The target is a Rieske domain-containing protein from Alcanivoracaceae, or possibly one domain of it. The site spans several strands, their neighbouring loops and a stretch of helix, and the binder is a nanobody (VHH).

Target sequence: MTRGAFLFQRLLRLDQLHDGLKARFRLGRHELLLVCVGTEVFILDARCPHAGADLGRGSLSGYQLRCPGHGQTFDVRAGGRAGQPARYPVVYDGQWLGVEL

Starting binder: QVQLVESGGGLVQPGGSLRLSCVASGFNFSIYTGASVGWFRQAPGKEREGLSLIRVDSSGRTSYSDSVKGRFTISRDNAKNTVYLQMNSLKPEDTAVYYCVALRLLPGPLTMYWGQGTQVTVSS

Modelled complex:
Amino acid sequence: MTRGAFLFQRLLRLDQLHDGLKARFRLGRHELLLVCVGTEVFILDARCPHAGADLGRGSLSGYQLRCPGHGQTFDVRAGGRAGQPARYPVVYDGQWLGVEL
Amino acid sequence: QVQLVESGGGLVQPGGSLRLSCVASGFNFSIYTGASVGWFRQAPGKEREGLSLIRVDSSGRTSYSDSVKGRFTISRDNAKNTVYLQMNSLKPEDTAVYYCVALRLLPGPLTMYWGQGTQVTVSS
């Protein structure tokens, strides 16, 4: 028996994106952090890979996301690498930005 | 370097039509998978509003915001690296700077490139 395909989940409209945006979303068990740096959009696991602190409560300076737990910084461009927050591929459909989960 | 150049703006009476063009350079439509080009606008004192996108990959899929659906039509000519917006039944509330926007998904983050904008004014 095959499982269902991943489904597009809307997060926000494309016209809501702006430099410095940091927005947290909860989709079932998934906790996501959307980050805009200039014209680039990243979606990461909102949980810090060390102790699970909420990166949404951290600060964002350029590409550097500071974990509120131990003050460790992560370069959002390195998301998905070992020791970094997991990365969710950004997708869009119509005028909506989102993820497929 | 990606460059998007809009043209075709101007002054038009309510109920009129305009056709906007966007010529891309440094962003070859045929190379990028999942890329789209489209149009945003911003009126003075208002937030930017996404209007329409067209995939420039093989699908050619289009989308429209509710505010322009039925009045505006997006199209592409990949051989010319060009996207068009046909704007019909124009209203005063369509007055804005219209920006060409290109979306790239590969590799890594979603990246949005913006043109310099072209003014559209709908007034009696």
């Amino acid at each position: 028996m095959t499982r269902g395909a991943f489904l597009f989940q809307r997060l926000l409209r494309l016209d809501q994106l702006h430099d410095g945006l940091k927005a947290r979303f909860r989709l079932g068990r998934h906790e996501l952090l959307l980050v805009c740096v200039g014209t680039e959009v990243f979606i990461l696991d909102a949980r810090c890979p060390h102790a699970g602190a909420d990166l949404g409560r951290g600060s964002l300076s350029g590409y550097q996301l500071r974990c509120p737990g131990h003050g460790q910084t992560f370069d959002v461009r390195a998301g998905g690498r070992a020791g970094q927050p997991a990365r969710y591929p950004v997708v869009y459909d119509g005028q909506w930005l989102g993820v497929e989960l | 370097q990606v460059q998007l150049v809009e043209s075709g703006g101007g002054l038009v009476q309510p109920g009129g039509s305009l056709r906007l063009s966007c010529v891309a350079s440094g962003f070859n439509f045929s190379i990028y998978t999942g890329a789209s080009v489209g149009w945003f606008r911003q009126a003075p004192g208002k937030e930017r509003e996404g209007l329409s996108l067209i995939r420039v990959d093989s699908s050619g899929r289009t989308s429209y915001s509710d505010s322009v659906k039925g009045r505006f039509t997006i199209s592409r000519d990949n051989a010319k690296n060009t996207v068009y917006l046909q704007m019909n039944s124009l209203k005063p509330e369509d007055t804005a700077v219209y920006y060409c926007v290109a979306l790239r998904l590969l590799p890594g983050p979603l990246t949005m490139y913006w043109g310099q904008g072209t003014q559209v004014t709908v007034s009696s």

Numbering is sequential along each chain and follows no antibody scheme. Every structure and binding effect described here is computed, not measured.

The site mixes hydrophobic and aromatic target residues (L14, L17, V41, F42, V90, Y92) with charged ones (D15, E40, R87, D93). At the start, the binder's CDR3 runs along target T39 to F42 and reaches V90 and Y92. CDR1 also meets target Y92, CDR2 meets D93 to Q95, and the framework contacts L14, D15 and L17. Each mutant is made from, and compared with, the best design so far, called the template.

## Mutant 1: P109G

P109G replaces a CDR3 proline that rests against target E40 and F42. The predicted effect is positive, and the edit enters the template. Glycine gives up that packing and only grazes target V41 and V90, but the backbone of binder P107 gains a hydrogen bond to target R87. Removing the proline ring probably lets the loop settle more comfortably.

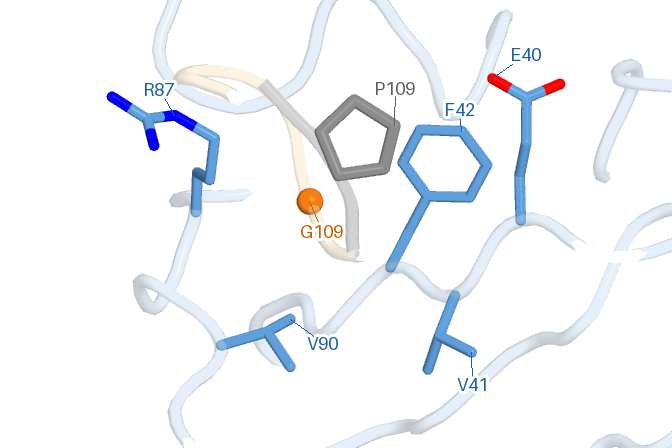
P109G beside target E40, V41, F42, R87 and V90, with the old side chain gray, the new one orange and target residues blue. In every panel, a dashed line is a polar contact in that particular model; only those that persist from model to model count as bonds in the text.

## Mutant 2: R61K and L110H

R61K alters a CDR2 residue with no stable contact in this template. L110H replaces a CDR3 leucine that pairs its backbone with target V41 and nestles among V41, V90 and Y92. The predicted effect is strongly negative, so neither edit is kept. No reliable pose emerges. A polar histidine in that hydrophobic patch is the likelier cause, although the edits are not separated.

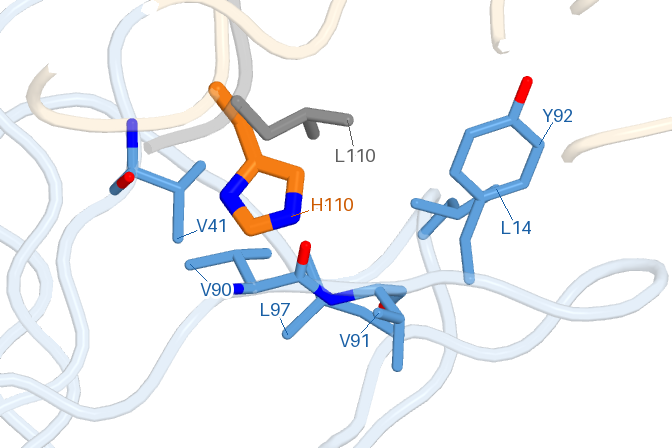
L110H laid onto the template's pose, among target L14, V41, V90, V91, Y92 and L97.

## Mutant 3: V56L

V56L enlarges a CDR2 valine that makes no lasting contact with the target. The predicted effect is about neutral, and the template stays. Leucine finds no steady partner either, which probably explains why the extra carbon matters little.

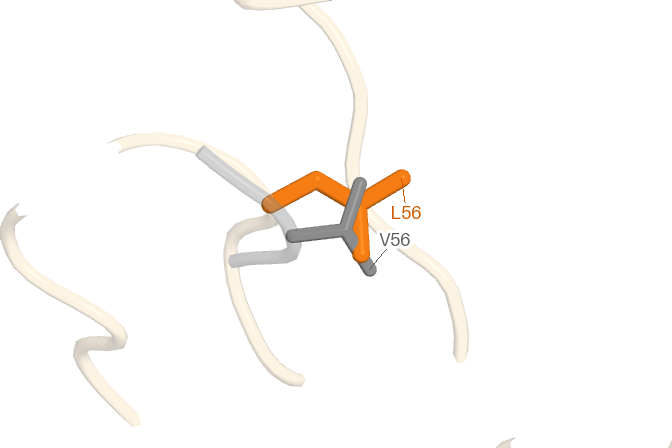
V56L, with no target residue near enough to be drawn.

## Mutant 4: L103E and G108Q

In CDR3, L103E replaces a leucine lying against target L14 and Y92, and G108Q replaces a glycine that brushes target V41, F42 and R87. Together they have a strongly negative predicted effect and are dropped. The binder can no longer be placed with confidence. Burying a carboxylate against nonpolar surfaces is probably costly, and losing glycine's flexibility may add to the penalty.

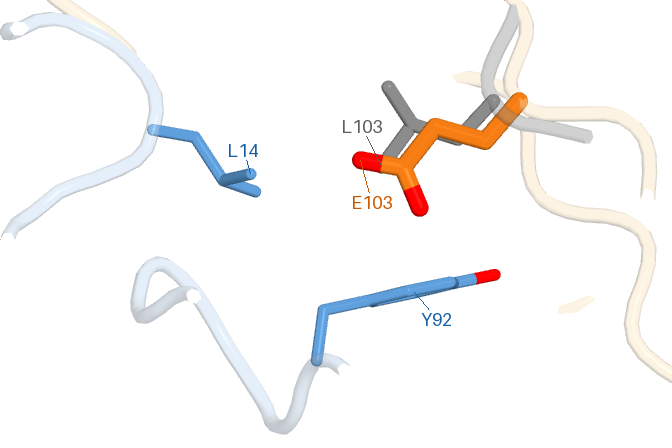
L103E laid onto the template's pose, next to target L14 and Y92.

## Mutant 5: L110I and M112L

L110I reshapes the side chain seated on target V41, V90 and Y92, while M112L replaces a CDR3 methionine whose backbone hydrogen-bonds to target T39. The predicted effect is strongly negative, leaving the template unchanged. Both positions keep their contacts, binder L112 adds packing with target L17, and binder T111 meets target E40. These contacts do not explain the loss. One possibility is that isoleucine, branched next to the backbone, fits position 110 poorly.

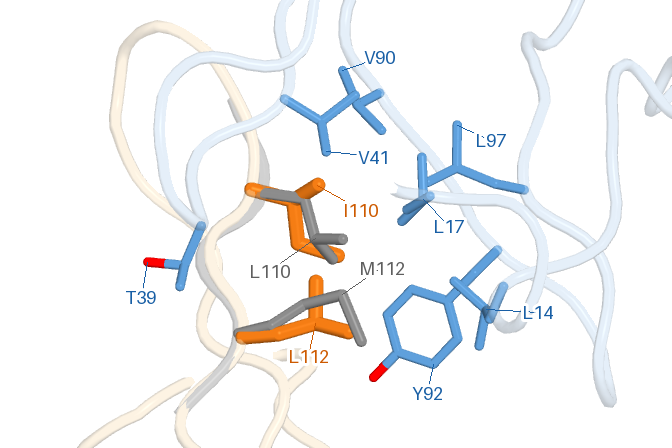
L110I and M112L with target residues including L17, T39, V41, V90 and Y92.

## Mutant 6: G109F

G109F puts an aromatic ring where glycine only skims target V41 and V90. The prediction is essentially unchanged, so glycine stays. Phenylalanine lies against target E40 and F42, and binder T111 gains a hydrogen bond to target T39, but binder P107 loses its bond to target R87. The gains and the loss may cancel.

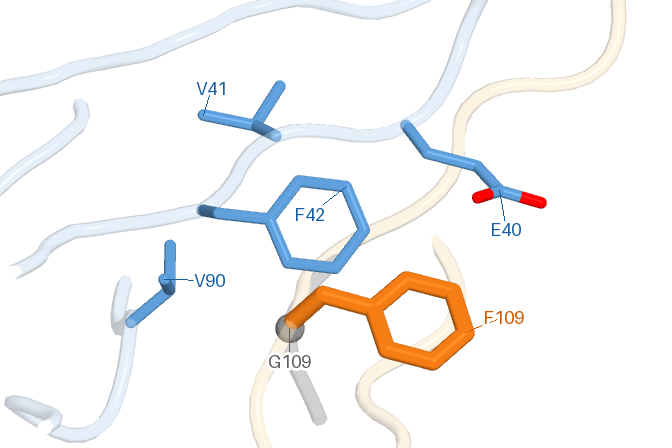
G109F near target E40, V41, F42 and V90.

## Mutant 7: G34N and G109K

G34N changes a CDR1 glycine whose backbone hydrogen-bonds to target Y92, and G109K changes the glycine lightly touching target V41 and V90. Here the predicted effect is positive, and both edits are carried forward. Lysine packs against target E40 and F42 and forms a salt bridge with E40. Binder N34 has no steady contact, and the bond from binder P107 to target R87 disappears. Lysine's combination of packing and complementary charge is the plausible source of the gain, though a contribution from G34N cannot be excluded.

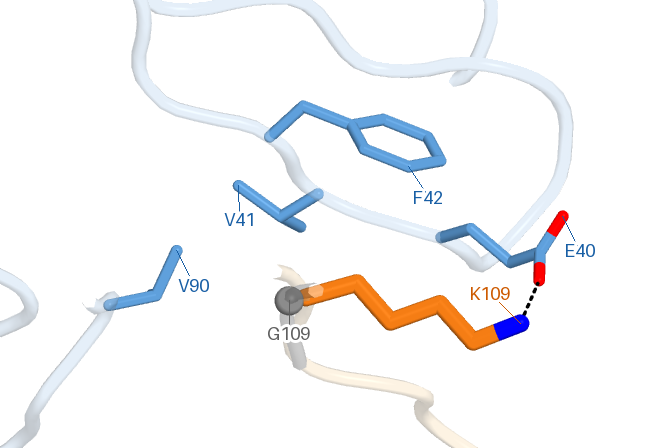
G109K near target E40, V41, F42 and V90.

## Mutant 8: K109P and M112I

K109P returns proline in place of the lysine that engages target E40 and F42. M112I replaces the methionine bonded through its backbone to target T39. The pair's predicted effect is strongly negative, and neither edit is kept. Proline retains the packing but has no salt bridge. Isoleucine reaches target L17 yet loses part of the hydrogen bonding to T39, and binder S63 loses its bond to target Q95. Lost charge pairing and a more constrained backbone may both contribute.

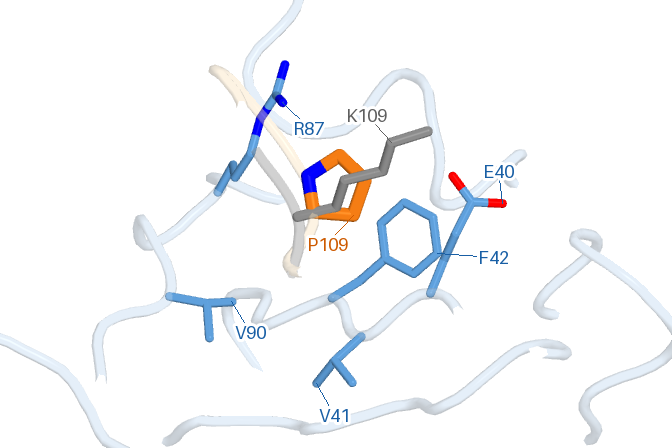
K109P with target E40, V41, F42, R87 and V90.

## Mutant 9: S30K and M112I

S30K changes a CDR1 serine with no regular target contact, and M112I again replaces the methionine at target T39. The predicted effect is negative, so the template stands. Binder K30 finds no steady partner, while I112 again keeps only part of the bonding to target T39. Binder L103 also loses its packing with target L14, as does binder L110 with target V41. This suggests that isoleucine unsettles CDR3, though it is never tested alone.

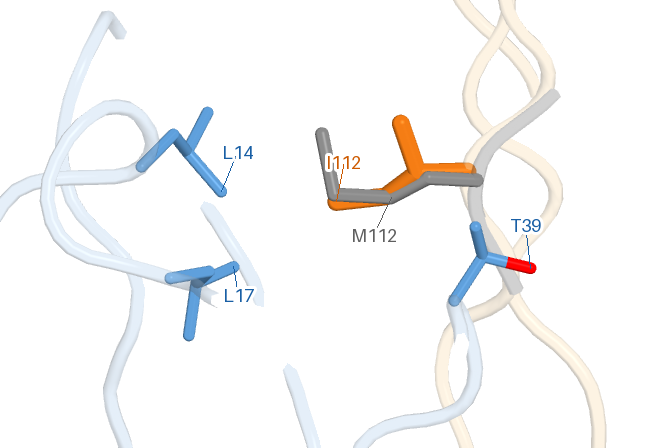
M112I with target L14, L17 and T39.

## Mutant 10: L110M

L110M replaces the leucine set among target V41, V90 and Y92. With a roughly neutral predicted effect, the edit is not adopted. Methionine preserves the packing and the backbone bond to target V41, and extends to L14 and L97. A flexible hydrophobic chain seems to suit this patch, but its wider reach brings no clear benefit.

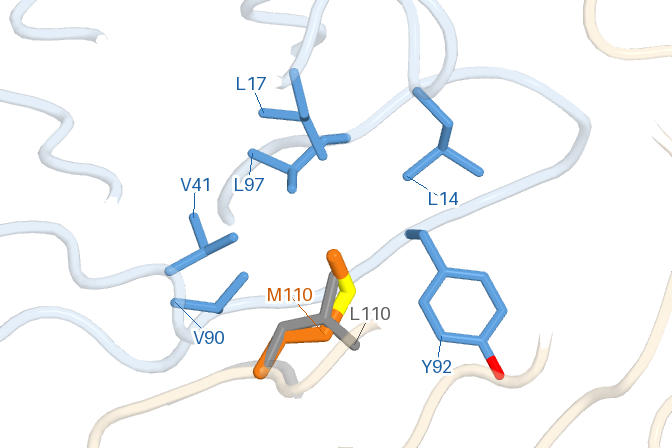
L110M among target L14, L17, V41, V90, Y92 and L97.

## Mutant 11: V56L and P107G

V56L revisits the CDR2 valine that lacks a steady contact, and P107G replaces a CDR3 proline at the fringe of target R87. The predicted effect is positive, and both edits join the template. The backbone of binder G107 now hydrogen-bonds to target R87, binder G108 pairs with the backbone of target V90, and binder L105 gains packing with that same valine. Binder L56 still has no steady contact. Since V56L alone is neutral in an earlier template, P107G probably drives the gain by letting the loop lie closer to the target.

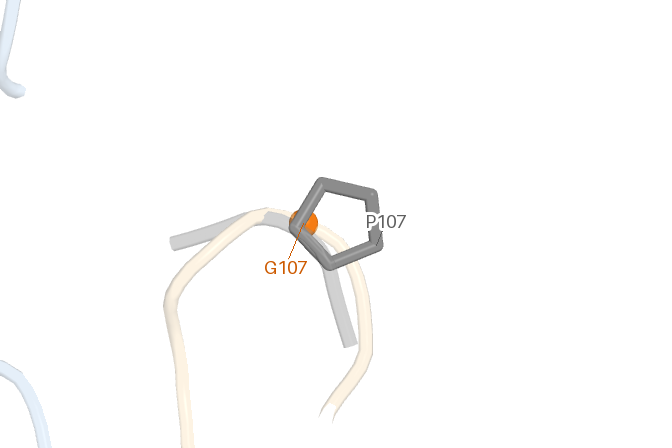
P107G, shown without any target residues.

## Mutant 12: A35S

A35S adds a hydroxyl to a CDR1 alanine in marginal contact with target Y92. Its predicted effect is about neutral, and alanine stays. Serine touches the tyrosine just as lightly, so the hydroxyl appears to find no useful partner on the target.

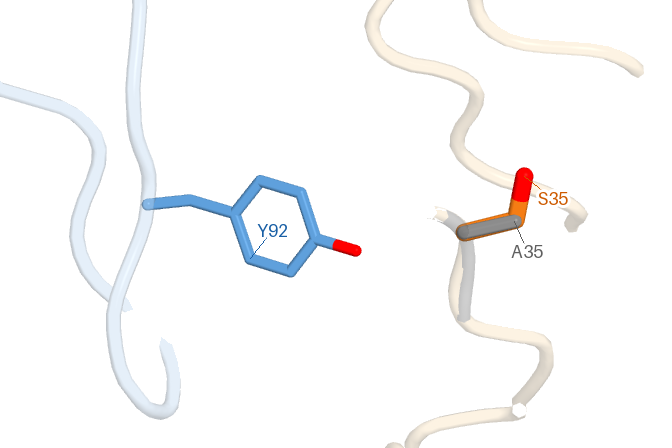
A35S beside target Y92.

## Mutant 13: L105F and G107Q

L105F enlarges a CDR3 leucine resting on target V90 and Y92, while G107Q replaces the glycine bonded to target R87. For this pair the predicted effect is strongly negative, and both are discarded. Phenylalanine adds contact with target V91, and glutamine keeps the backbone bond, so the contacts offer no clear explanation. The ring may crowd the patch, or glutamine may strain a loop shape that favors glycine.

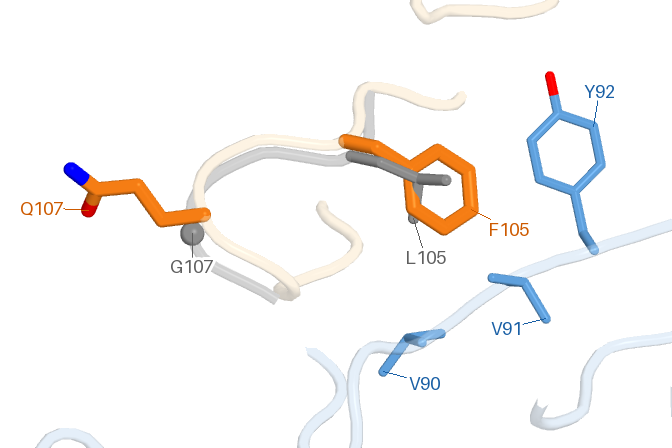
L105F and G107Q with target V90, V91 and Y92.

## Mutant 14: L53D and K109L

L53D changes a CDR2 leucine that grazes target L14, G94 and Q95. K109L replaces the lysine that lies against target F42 and pairs with E40. The predicted effect is strongly negative, and the template is retained. The mutant has no dependable pose. Leucine cannot form the salt bridge, and aspartate brings a negative charge near a hydrophobic part of the site, so either edit or both could be responsible.

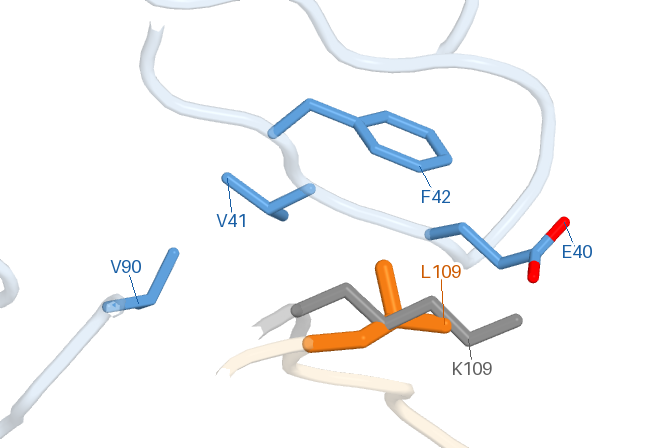
K109L with target E40, V41, F42 and V90.

## Mutant 15: V37P and M112L

V37P replaces a CDR1 valine with no persistent target contact, and M112L replaces the methionine bonded to target T39. Overall the predicted effect is close to neutral, and neither edit is carried forward. Proline makes no steady contact, leucine keeps the bonds to target T39 while reaching L17, and binder L53 gains packing with target Y92. Leucine thus seems tolerated at 112. Unless V37P masks a cost, this points to L110I as the main problem in mutant 5.

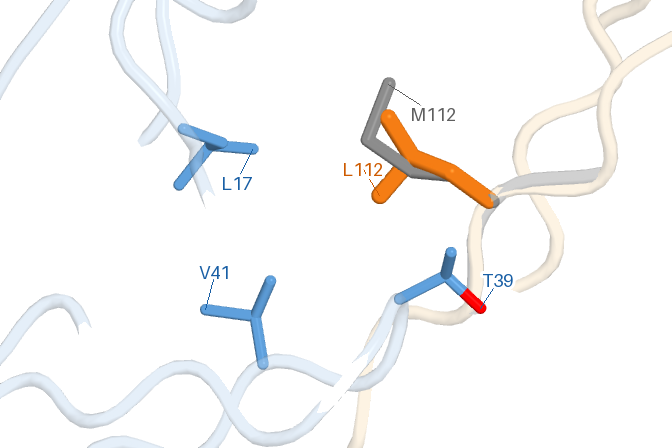
M112L with target L17, T39 and V41.

## Mutant 16: G108H and M112A

G108H replaces the glycine paired with the backbone of target V90, and M112A shortens the methionine at target T39. Their predicted effect is strongly negative, so both are dropped. Histidine keeps the backbone pairing and leans on target R87, but binder G107 loses its bond to that arginine. Alanine retains only part of the bonding to target T39. Disturbed backbone bonding in either place may account for the result.

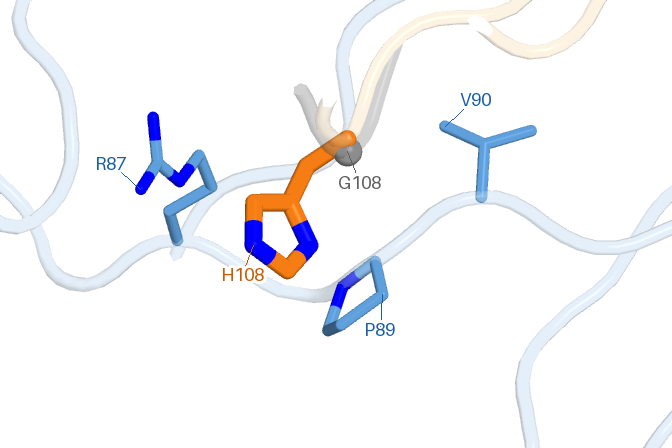
G108H with target R87, P89 and V90.

## The best design and what the target wants

The best design is mutant 11, which carries G34N, V56L, P107G and P109K relative to the start. Its predicted binding is far better than the starting binder's, and its interface is modelled with confidence.

Final binder: QVQLVESGGGLVQPGGSLRLSCVASGFNFSIYTNASVGWFRQAPGKEREGLSLIRLDSSGRTSYSDSVKGRFTISRDNAKNTVYLQMNSLKPEDTAVYYCVALRLLGGKLTMYWGQGTQVTVSS

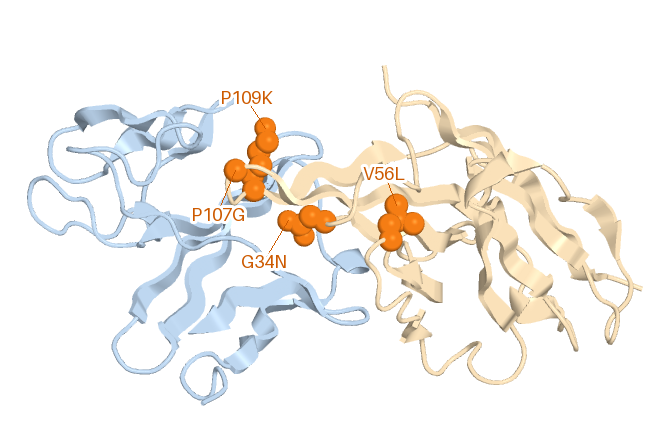
The whole final complex, with the target pale blue, the binder pale orange and side chains that differ from the start as orange spheres.

The predictions favor a CDR3 that covers target L14, V41, V90 and Y92 with leucines at binder positions 103, 105 and 110. Methionine is an acceptable alternative at 110. They also favor glycines at 107 and 108, whose backbones bond to target R87 and V90, and lysine at 109, facing target E40. At binder 112, methionine or probably leucine preserves the backbone bonding to target T39.

Around this core, binder S36 meets target Y92, binder F40 and G50 engage the target helix at L14 and D15, and binder R61 and S63 bond to target D93 and Q95. No mutant tests these contacts in isolation.

The predictions argue against proline at binder 109 and probably 107. With less certainty, because the edits come in pairs, they disfavor acidic residues at 53 or 103, histidine or isoleucine at 110, isoleucine or alanine at 112, and added bulk at 105, 107 or 108. Extra packing alone is a poor guide: the favored binder combines well-fitted hydrophobic side chains, a complementary charge and a loop flexible enough to hydrogen-bond through its backbone.